# Antibody mutations against a Geobacteraceae ribosome-associated protein

Target, a ribosome-associated protein from Geobacteraceae: MKIDTDYIKLDSFLKMVDVASSGGEAKVLIATGAVRVNGAEEKRRGRKLYPGDRVDAAGETFLVEGPSHGEADVP

Starting Fv (heavy H: and light L:, each numbered sequentially; target residues have no prefix): VH: QVQLQQSAAELARPGASVKMSCKASGYTVDYHPIHWIKQRPGQGLEWIGYIIPEEDYTEYNQKFRDKTTLTADKSSSTAYMQLSSLTSEDSAVYYCARSTEGGSAGDYWGQGTLVTVSA VL: QAVVTQESALTTSPGETVTLTCRSSTGAVEDDDGVNWVQEKPDHLFTGLIGGTSNRVPGVPARFSGSLIGDKAALTITGAQTEDEAIYFCALRGNGLHVFGGGTKLTVL

Computed backbone of the complex, before any changes:
């Protein structure tokens, strides 16, 4: 999932990837321990996510991607 | 045991290219970024970039974007860095390092590959 | 561009407690700034010590601990030993980049 900033907060990221429909839903999901960042449980909704970070939520895995990632994807 | 084994020293002429390797073992080469770091004599450490082999995803320090190409072969658990258009400024020791669990560079380091560029 | 500042040199004695610090030019170091501490010994031998501010890399002696103290990241060696004489680098994530400090030369006399 591409971000166009230096980082994104975890609660905003969960909204961006449609795991949560609102900030309130994201807050609940994070607080219950259902979200992992880089393999570790994360309960801080304001956790900074940088390019290269991995988020596990709702049975899915999301890679945080920066604006410049496309060079490795070009065959 | 996590280990990163780097390829042998390179001697090259200005304008050439070199490609070095970093073979990982002792863990599943998947979601951990493999970082590349430059150390010149009498200088500190400069972060070049990383690759996430499972995702074929790269990020570069913009200083090195036109100098370096990071690739990986997941089947051999090997990351590669190519340096192009070599100059004397590229003479350095180059390290690969595995990302820490918190996403920072360098819990396990390779032994380094010395690159010497001379006319 | 962020600058990461460390003490250039520190001297301690065997058995003493010494603390190395790591400061960012962009503001206070936070727990999610990707703090990493690395030891360099002679012949370019790099060993990761601490990741994620305080998490010891497996196999690292318990005398090494990481923390945040005020606005800085810190590496504390409790009961320094002669083999701890080395150069210590910190690394931070700032603005999507990884930045190394200049390194602290620790002398153990």
């Amino acid at each position: 999932m591409k971000i166009d900033t230096d980082y994104i907060k975890l609660d905003s990221f969960l909204k961006m990837v449609d795991v949560a429909s609102s900030g309130g839903e994201a807050k609940v999901l994070i607080a219950t321990g259902a979200v992992r960042v880089n393999g570790a449980e994360e309960k801080r909704r304001g956790r900074k996510l940088y390019p290269g970070d991995r988020v596990d939520a709702a049975g899915e895995t999301f890679l945080v991607e920066g604006p410049s990632h496309g060079e490795a994807d070009v065959p | 045991q996590v280990q990163l084994q780097q390829s042998a020293a390179e001697l090259a002429r200005p304008g050439a290219s070199v490609k070095m390797s970093c073979k990982a073992s002792g863990y599943t080469v998947d979601y951990h970024p493999i970082h590349w770091i430059k150390q010149r004599p009498g200088q500190g450490l400069e972060w070049i970039g990383y690759i996430i082999p499972e995702e074929d995803y790269t990020e570069y320090n913009q200083k090195f974007r036109d100098k370096t190409t990071l690739t990986a072969d997941k089947s051999s658990s090997t990351a590669y860095m190519q340096l192009s258009s070599l100059t004397s400024e590229d003479s350095a020791v180059y390290y690969c390092a595995r990302s820490t669990e918190g996403g920072s560079a360098g819990d396990y380091w390779g032994q380094g590959t010395l690159v010497t560029v001379s006319a | 561009q962020a600058v990461v500042t460390q003490e250039s040199a520190l001297t301690t004695s065997p058995g003493e407690t010494v603390t190395l610090t790591c400061r960012s030019s962009t503001g206070a170091v936070e727990d999610d700034d990707g703090v990493n501490w690395v030891q360099e010994k002679p012949d370019h031998l790099f060993t990761g010590l601490i990741g994620g501010t305080s998490n010891r890399v497996p196999g690292v002696p318990a005398r090494f601990s990481g923390s945040l103290i005020g606005d800085k990241a810190a590496l504390t060696i409790t009961g320094a030993q002669t083999e701890d004489e080395a150069i210590y680098f910190c690394a931070l994530r700032g603005n999507g980049l990884h930045v190394f400090g200049g390194g602290t030369k620790l002398t153990v006399l």

All structures and binding effects here were computed, and experiments might show otherwise.

## Mutant 1

H:E55->Y and H:E59->W changed CDR-H2 of the starting design, which had no reliable pose to show contacts. Predicted affinity was higher, and this became the working design. H:Y55 lay against L63, and H:W59 against P51 and G66. Aromatic rings probably suited these nonpolar surfaces better than carboxylates, though neither mutation was tested alone.

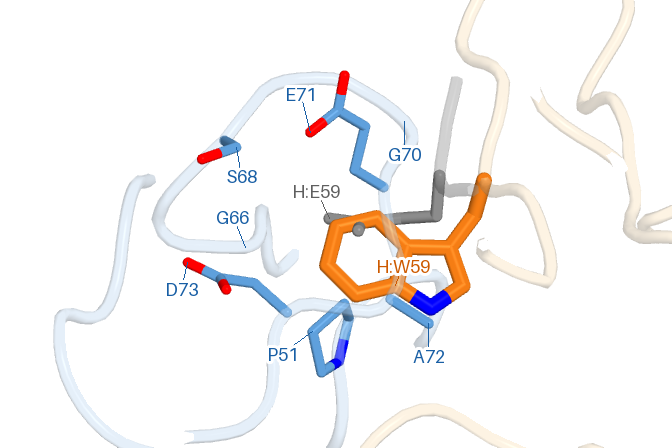
H:E59->W near P51 and G66, with the old side chain gray, the new one orange and target residues blue. The close-ups each come from a single predicted structure, whose polar contacts are dashed; the description keeps to bonds found in a majority of the models.

## Mutant 2

L:D33->F replaced a CDR-L1 aspartate with no consistent target contact. Predicted affinity was essentially unchanged, so the mutation was not kept. The ring rested on R44 and R47, and H:W59 picked up P67, but these additions apparently offered little.

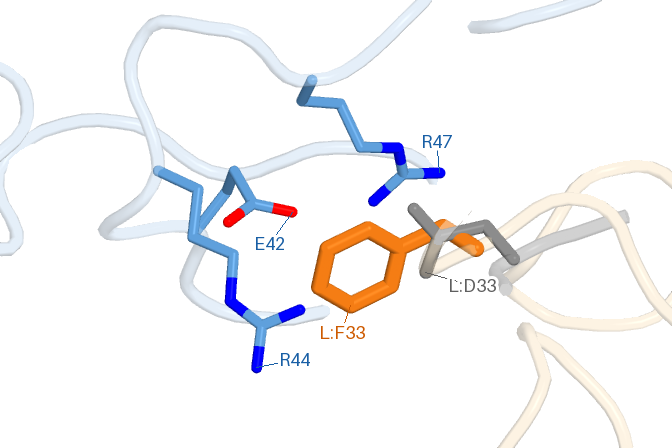
L:D33->F beside E42, R44 and R47.

## Mutant 3

L:D33->Y was paired with L:R93->Y in CDR-L3. The aspartate had no regular partner, whereas the arginine lay against Y50, hydrogen-bonded to the P51 backbone and formed a salt bridge with D53. The result was a large predicted loss, and both were discarded. No dependable pose emerged; losing the arginine's polar contacts may have contributed.

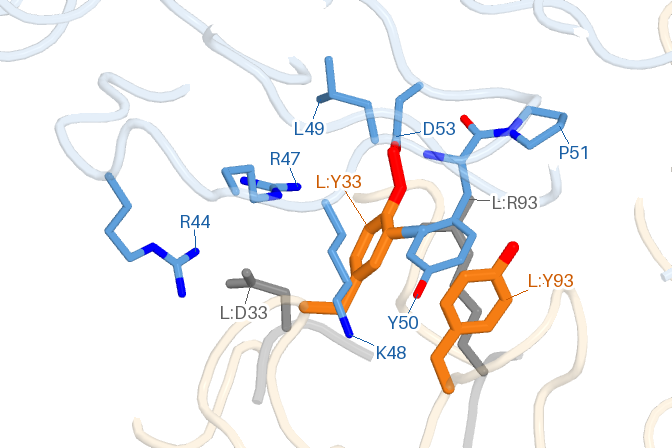
L:D33->Y and L:R93->Y with R44, R47, Y50, P51 and D53.

## Mutant 4

L:R93->Y alone replaced the arginine touching Y50, P51 and D53. This was computed to be unfavorable and was dropped. The pose was again uncertain, but tyrosine evidently substituted poorly here. The milder penalty suggested that L:D33->Y had added to mutant 3's loss.

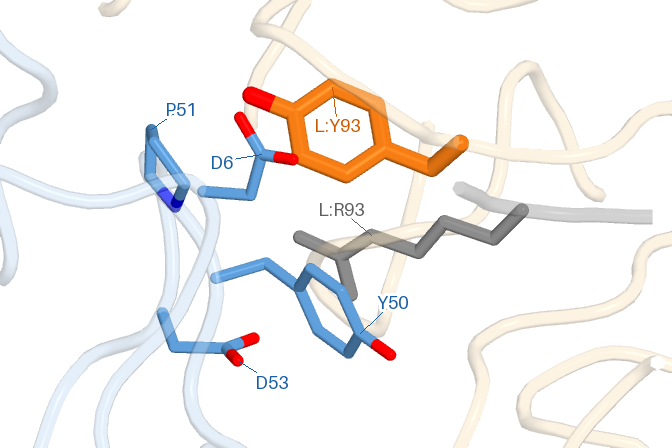
L:R93->Y near D6, Y50, P51 and D53.

## Mutant 5

This mutant combined H:Y31->F, L:D32->G, L:G94->I and L:L97->Q. H:Y31 in CDR-H1 had rested on R54, L:D32 had grazed R44, L:G94 had brushed Y50, and L:L97 had no lasting contact. The predicted effect was negative, and none was retained. With four mutations and no trustworthy pose, the cause remained unclear.

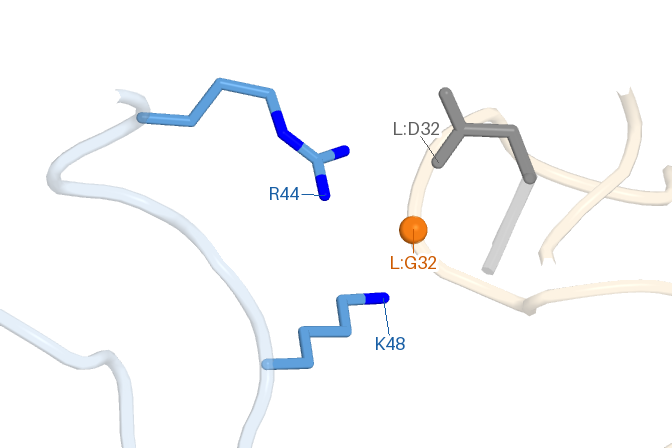
L:D32->G near R44 and K48, overlaid on the earlier pose.

## Mutant 6

H:Y31->S and H:Y55->E removed the rings lying on R54 and L63, respectively. Predicted affinity fell sharply, so both tyrosines stayed. The complex could not be modelled reliably. A small serine and a charged glutamate presumably covered this strand surface poorly, though their separate costs were unknown.

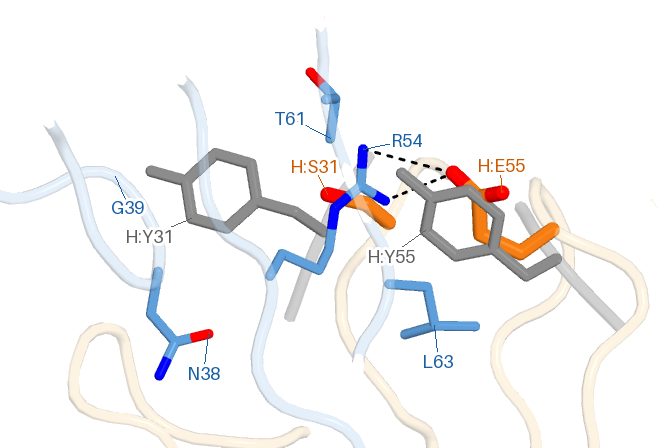
H:Y31->S and H:Y55->E near N38, R54, T61 and L63.

## Mutant 7

H:Y55->V, H:W59->N, L:R93->I and L:G96->H came together. The old residues had touched L63 (H:Y55), P51 and G66 (H:W59), and Y50, P51 and D53 (L:R93), while the L:G96 backbone hydrogen-bonded to D6. The set was expected to reduce affinity greatly and was rejected. No clear pose resulted, plausibly because several anchors were removed at once.

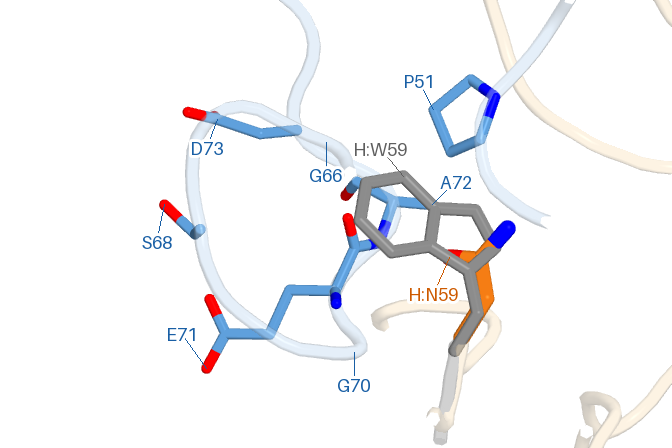
H:W59->N near P51, G66 and G70, overlaid on the earlier pose.

## Mutant 8

The mutations were H:P33->Y, H:E101->D, L:G94->L and L:N95->K. H:P33 had grazed G52, and L:G94 had grazed Y50. H:E101 in CDR-H3 had touched A40 and made a backbone hydrogen bond with N38; L:N95 had made one with D6. Together they gave a predicted gain, and all four entered the working design.

H:Y33 covered G52 and hydrogen-bonded to its backbone, while H:Y50 lost its packing there. L:K95 formed a salt bridge with D6, H:D101 only brushed N38, and L:L94 found no regular partner. The tyrosine and lysine were plausible contributors, but neither was isolated.

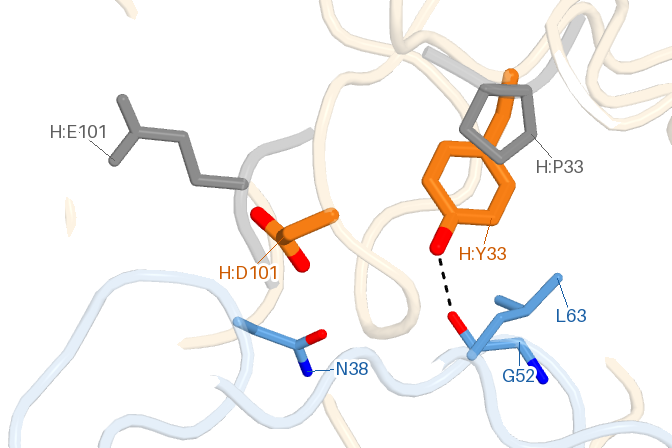
H:E101->D and H:P33->Y with N38, G52 and L63.

## Mutant 9

H:Y57->H altered a CDR-H2 tyrosine that contacted L63, E65 and H69 and hydrogen-bonded to the G66 backbone. Predicted affinity was lower, so tyrosine remained. Histidine merely skimmed P51, G66 and P67, and H:W59 lost G66. The shorter side chain probably could not span the same surface or reach the backbone.

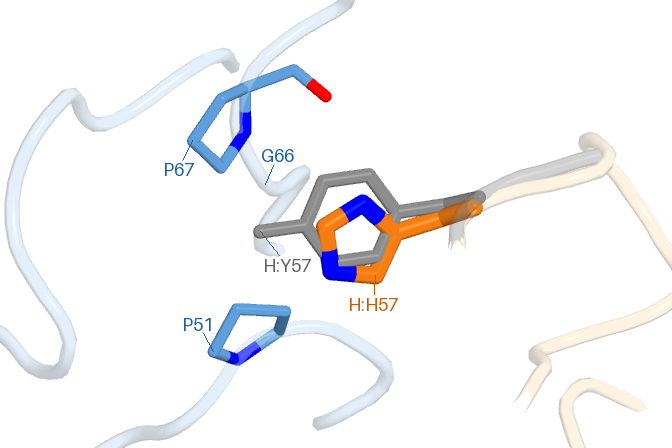
H:Y57->H beside P51, G66 and P67.

## Mutant 10

H:D101->R replaced a residue grazing N38, and L:R93->F replaced one lying on Y50 and salt-bridged to D53. The predicted effect was neutral, and the working design stood.

H:R101 made only glancing contacts, while L:F93 nestled against D6, Y50 and P51. L:D31 gained a salt bridge with K48, but H:Y57 lost E65 and its G66 hydrogen bond. Gains and losses may have cancelled. Despite mutant 4, the arginine at L:93 thus seemed replaceable in this setting.

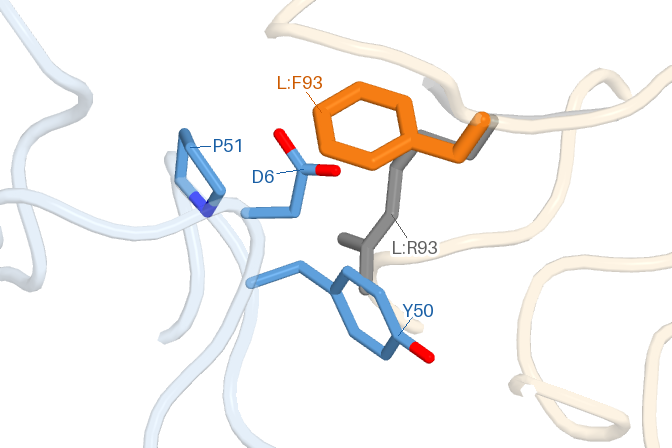
L:R93->F with D6, Y50 and P51.

## Mutant 11

H:I52->V trimmed one carbon from a CDR-H2 residue in marginal contact with L63. This was expected to enhance affinity substantially, and it was carried forward. Valine sat against G52, and framework residue H:Q62 reached H69. The smaller side chain may have let the surfaces settle closer, although the contacts alone hardly explained so large an effect.

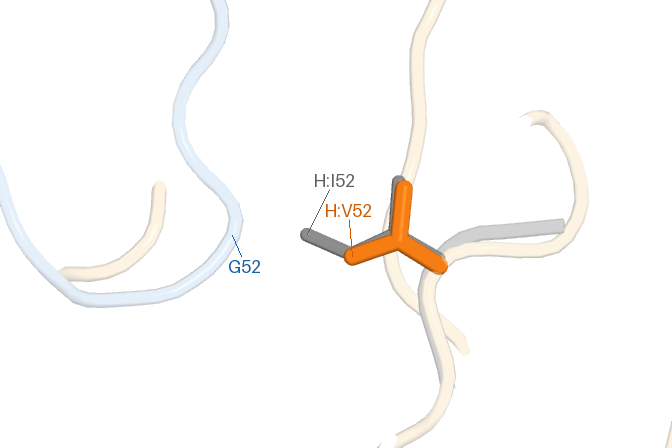
H:I52->V next to target G52.

## Mutant 12

H:E54->S and H:T100->L replaced a glutamate salt-bridged to R54 and a threonine whose backbone hydrogen-bonded to N38. The pair was computed to be unfavorable and was set aside. H:L100 preserved the backbone bond, but H:S54 lost contact, making the missing salt bridge the likelier cause. H:Y57 also left L63 and H:Q62 left H69, while L:D32 gained a salt bridge with K48.

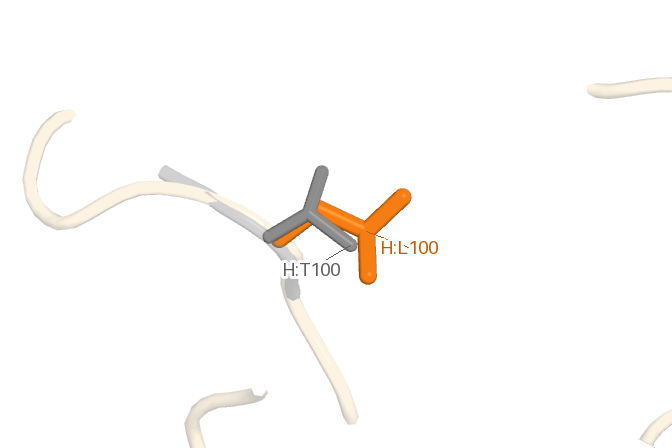
H:T100->L, with no target residue close enough to draw.

## Mutant 13

H:D101->K was combined with L:G34->L. By now H:D101 formed a salt bridge with R47, despite lying near the like-charged D53; L:G34 had no persistent contact. A large predicted loss followed, and neither was adopted.

Both new residues grazed N38, L:L34 also brushed D53, and the pose shifted. Some contacts formed elsewhere, but H:Y31 and H:Y33 lost their hydrogen bonds to the G52 and D53 backbones. Charge reversal near R47 or bulk replacing glycine could have been responsible, although H:R101 had been tolerated in mutant 10's different context.

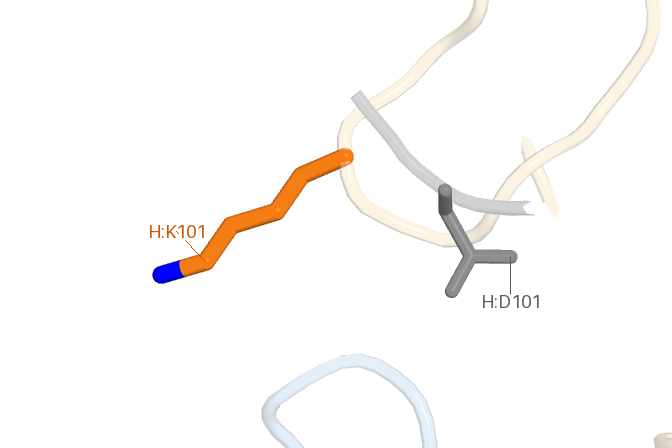
H:D101->K, with no target residue within drawing range.

## Mutant 14

This mutant carried H:V52->L, H:G103->D, L:E30->S and L:L97->F. H:V52 had rested on G52, H:G103 had skimmed Y50, L:E30 had skimmed K48, and L:L97 had no stable partner. The predicted effect was strongly negative, so all were discarded.

H:L52 still touched G52 and H:D103 formed a salt bridge with R47, while neither light-chain replacement made consistent contact. The binder shifted, losing the same CDR-H1 hydrogen bonds as mutant 13. Crowding by leucine would fit mutant 11, but the other mutations could also have mattered.

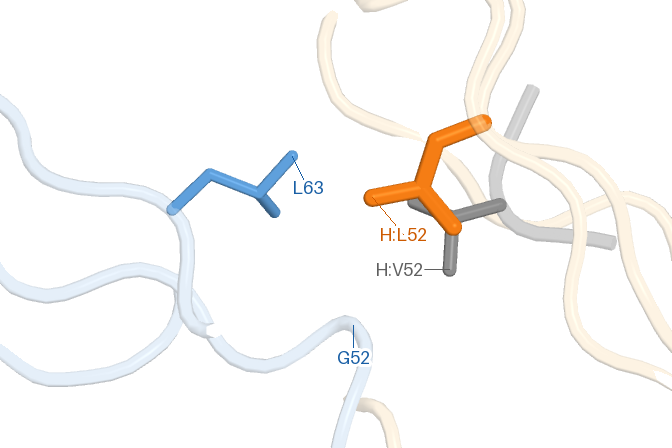
H:V52->L near G52 and L63.

## Mutant 15

L:V35->A shortened a CDR-L1 residue with no sustained target contact. Predicted affinity stayed about the same, and valine was kept. Alanine likewise found no partner, consistent with a minor role at the interface. Elsewhere, L:D33 gained a hydrogen bond to Y50 and H:Q62 lost H69.

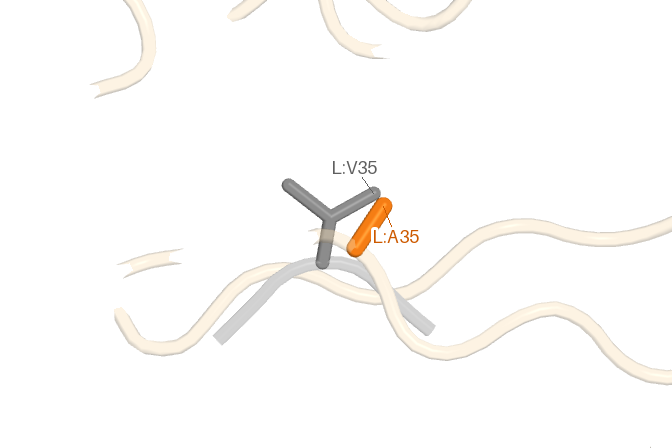
L:V35->A, with no target residue near enough to show.

## What the predictions favored

Mutant 11 was the best design overall, with a confidently modelled interface and far higher predicted affinity than the start. It carried H:P33->Y, H:I52->V, H:E55->Y, H:E59->W, H:E101->D, L:G94->L and L:N95->K.

Final sequence: VH: QVQLQQSAAELARPGASVKMSCKASGYTVDYHYIHWIKQRPGQGLEWIGYIVPEYDYTWYNQKFRDKTTLTADKSSSTAYMQLSSLTSEDSAVYYCARSTDGGSAGDYWGQGTLVTVSA VL: QAVVTQESALTTSPGETVTLTCRSSTGAVEDDDGVNWVQEKPDHLFTGLIGGTSNRVPGVPARFSGSLIGDKAALTITGAQTEDEAIYFCALRLKGLHVFGGGTKLTVL

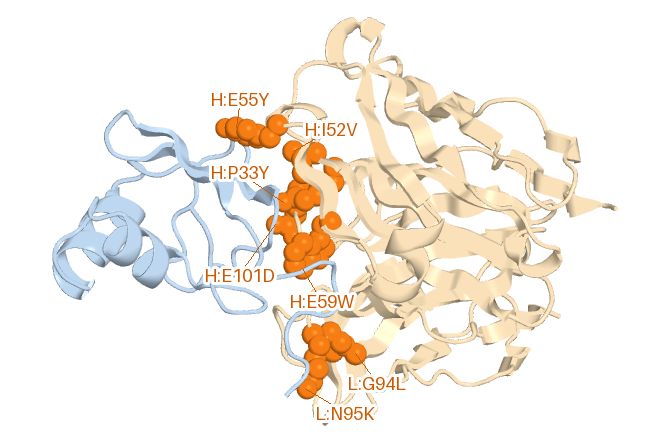
The final complex, with the target pale blue, the binder pale orange and side chains that differ from the start as orange spheres.

The predictions favored heavy-chain aromatics around target P51, G52 and L63. H:Y55 covered R54 and L63, H:Y57 spanned P51, G52, L63 and E65 while bonding to the G66 backbone, and H:W59 lay on P51, G66, P67 and G70. H:Y31 and H:Y33 added packing and hydrogen bonds to the backbone around G52, where H:52 did best with a compact valine. Single mutations gave the firmest support to H:V52 and H:Y57.

Acidic side chains complemented the basic residues nearby: H:E54 with R54, H:D101 with R47 and L:D33 with K48, though the last two were replaceable in earlier designs. Y50 was covered by arginine at L:93, or by phenylalanine in one paired mutant.

The models argued against shrinking the aromatic anchors, putting tyrosine at L:93 and, less certainly, removing the charge at H:54, enlarging H:52 or replacing the glycines at L:34 and H:103.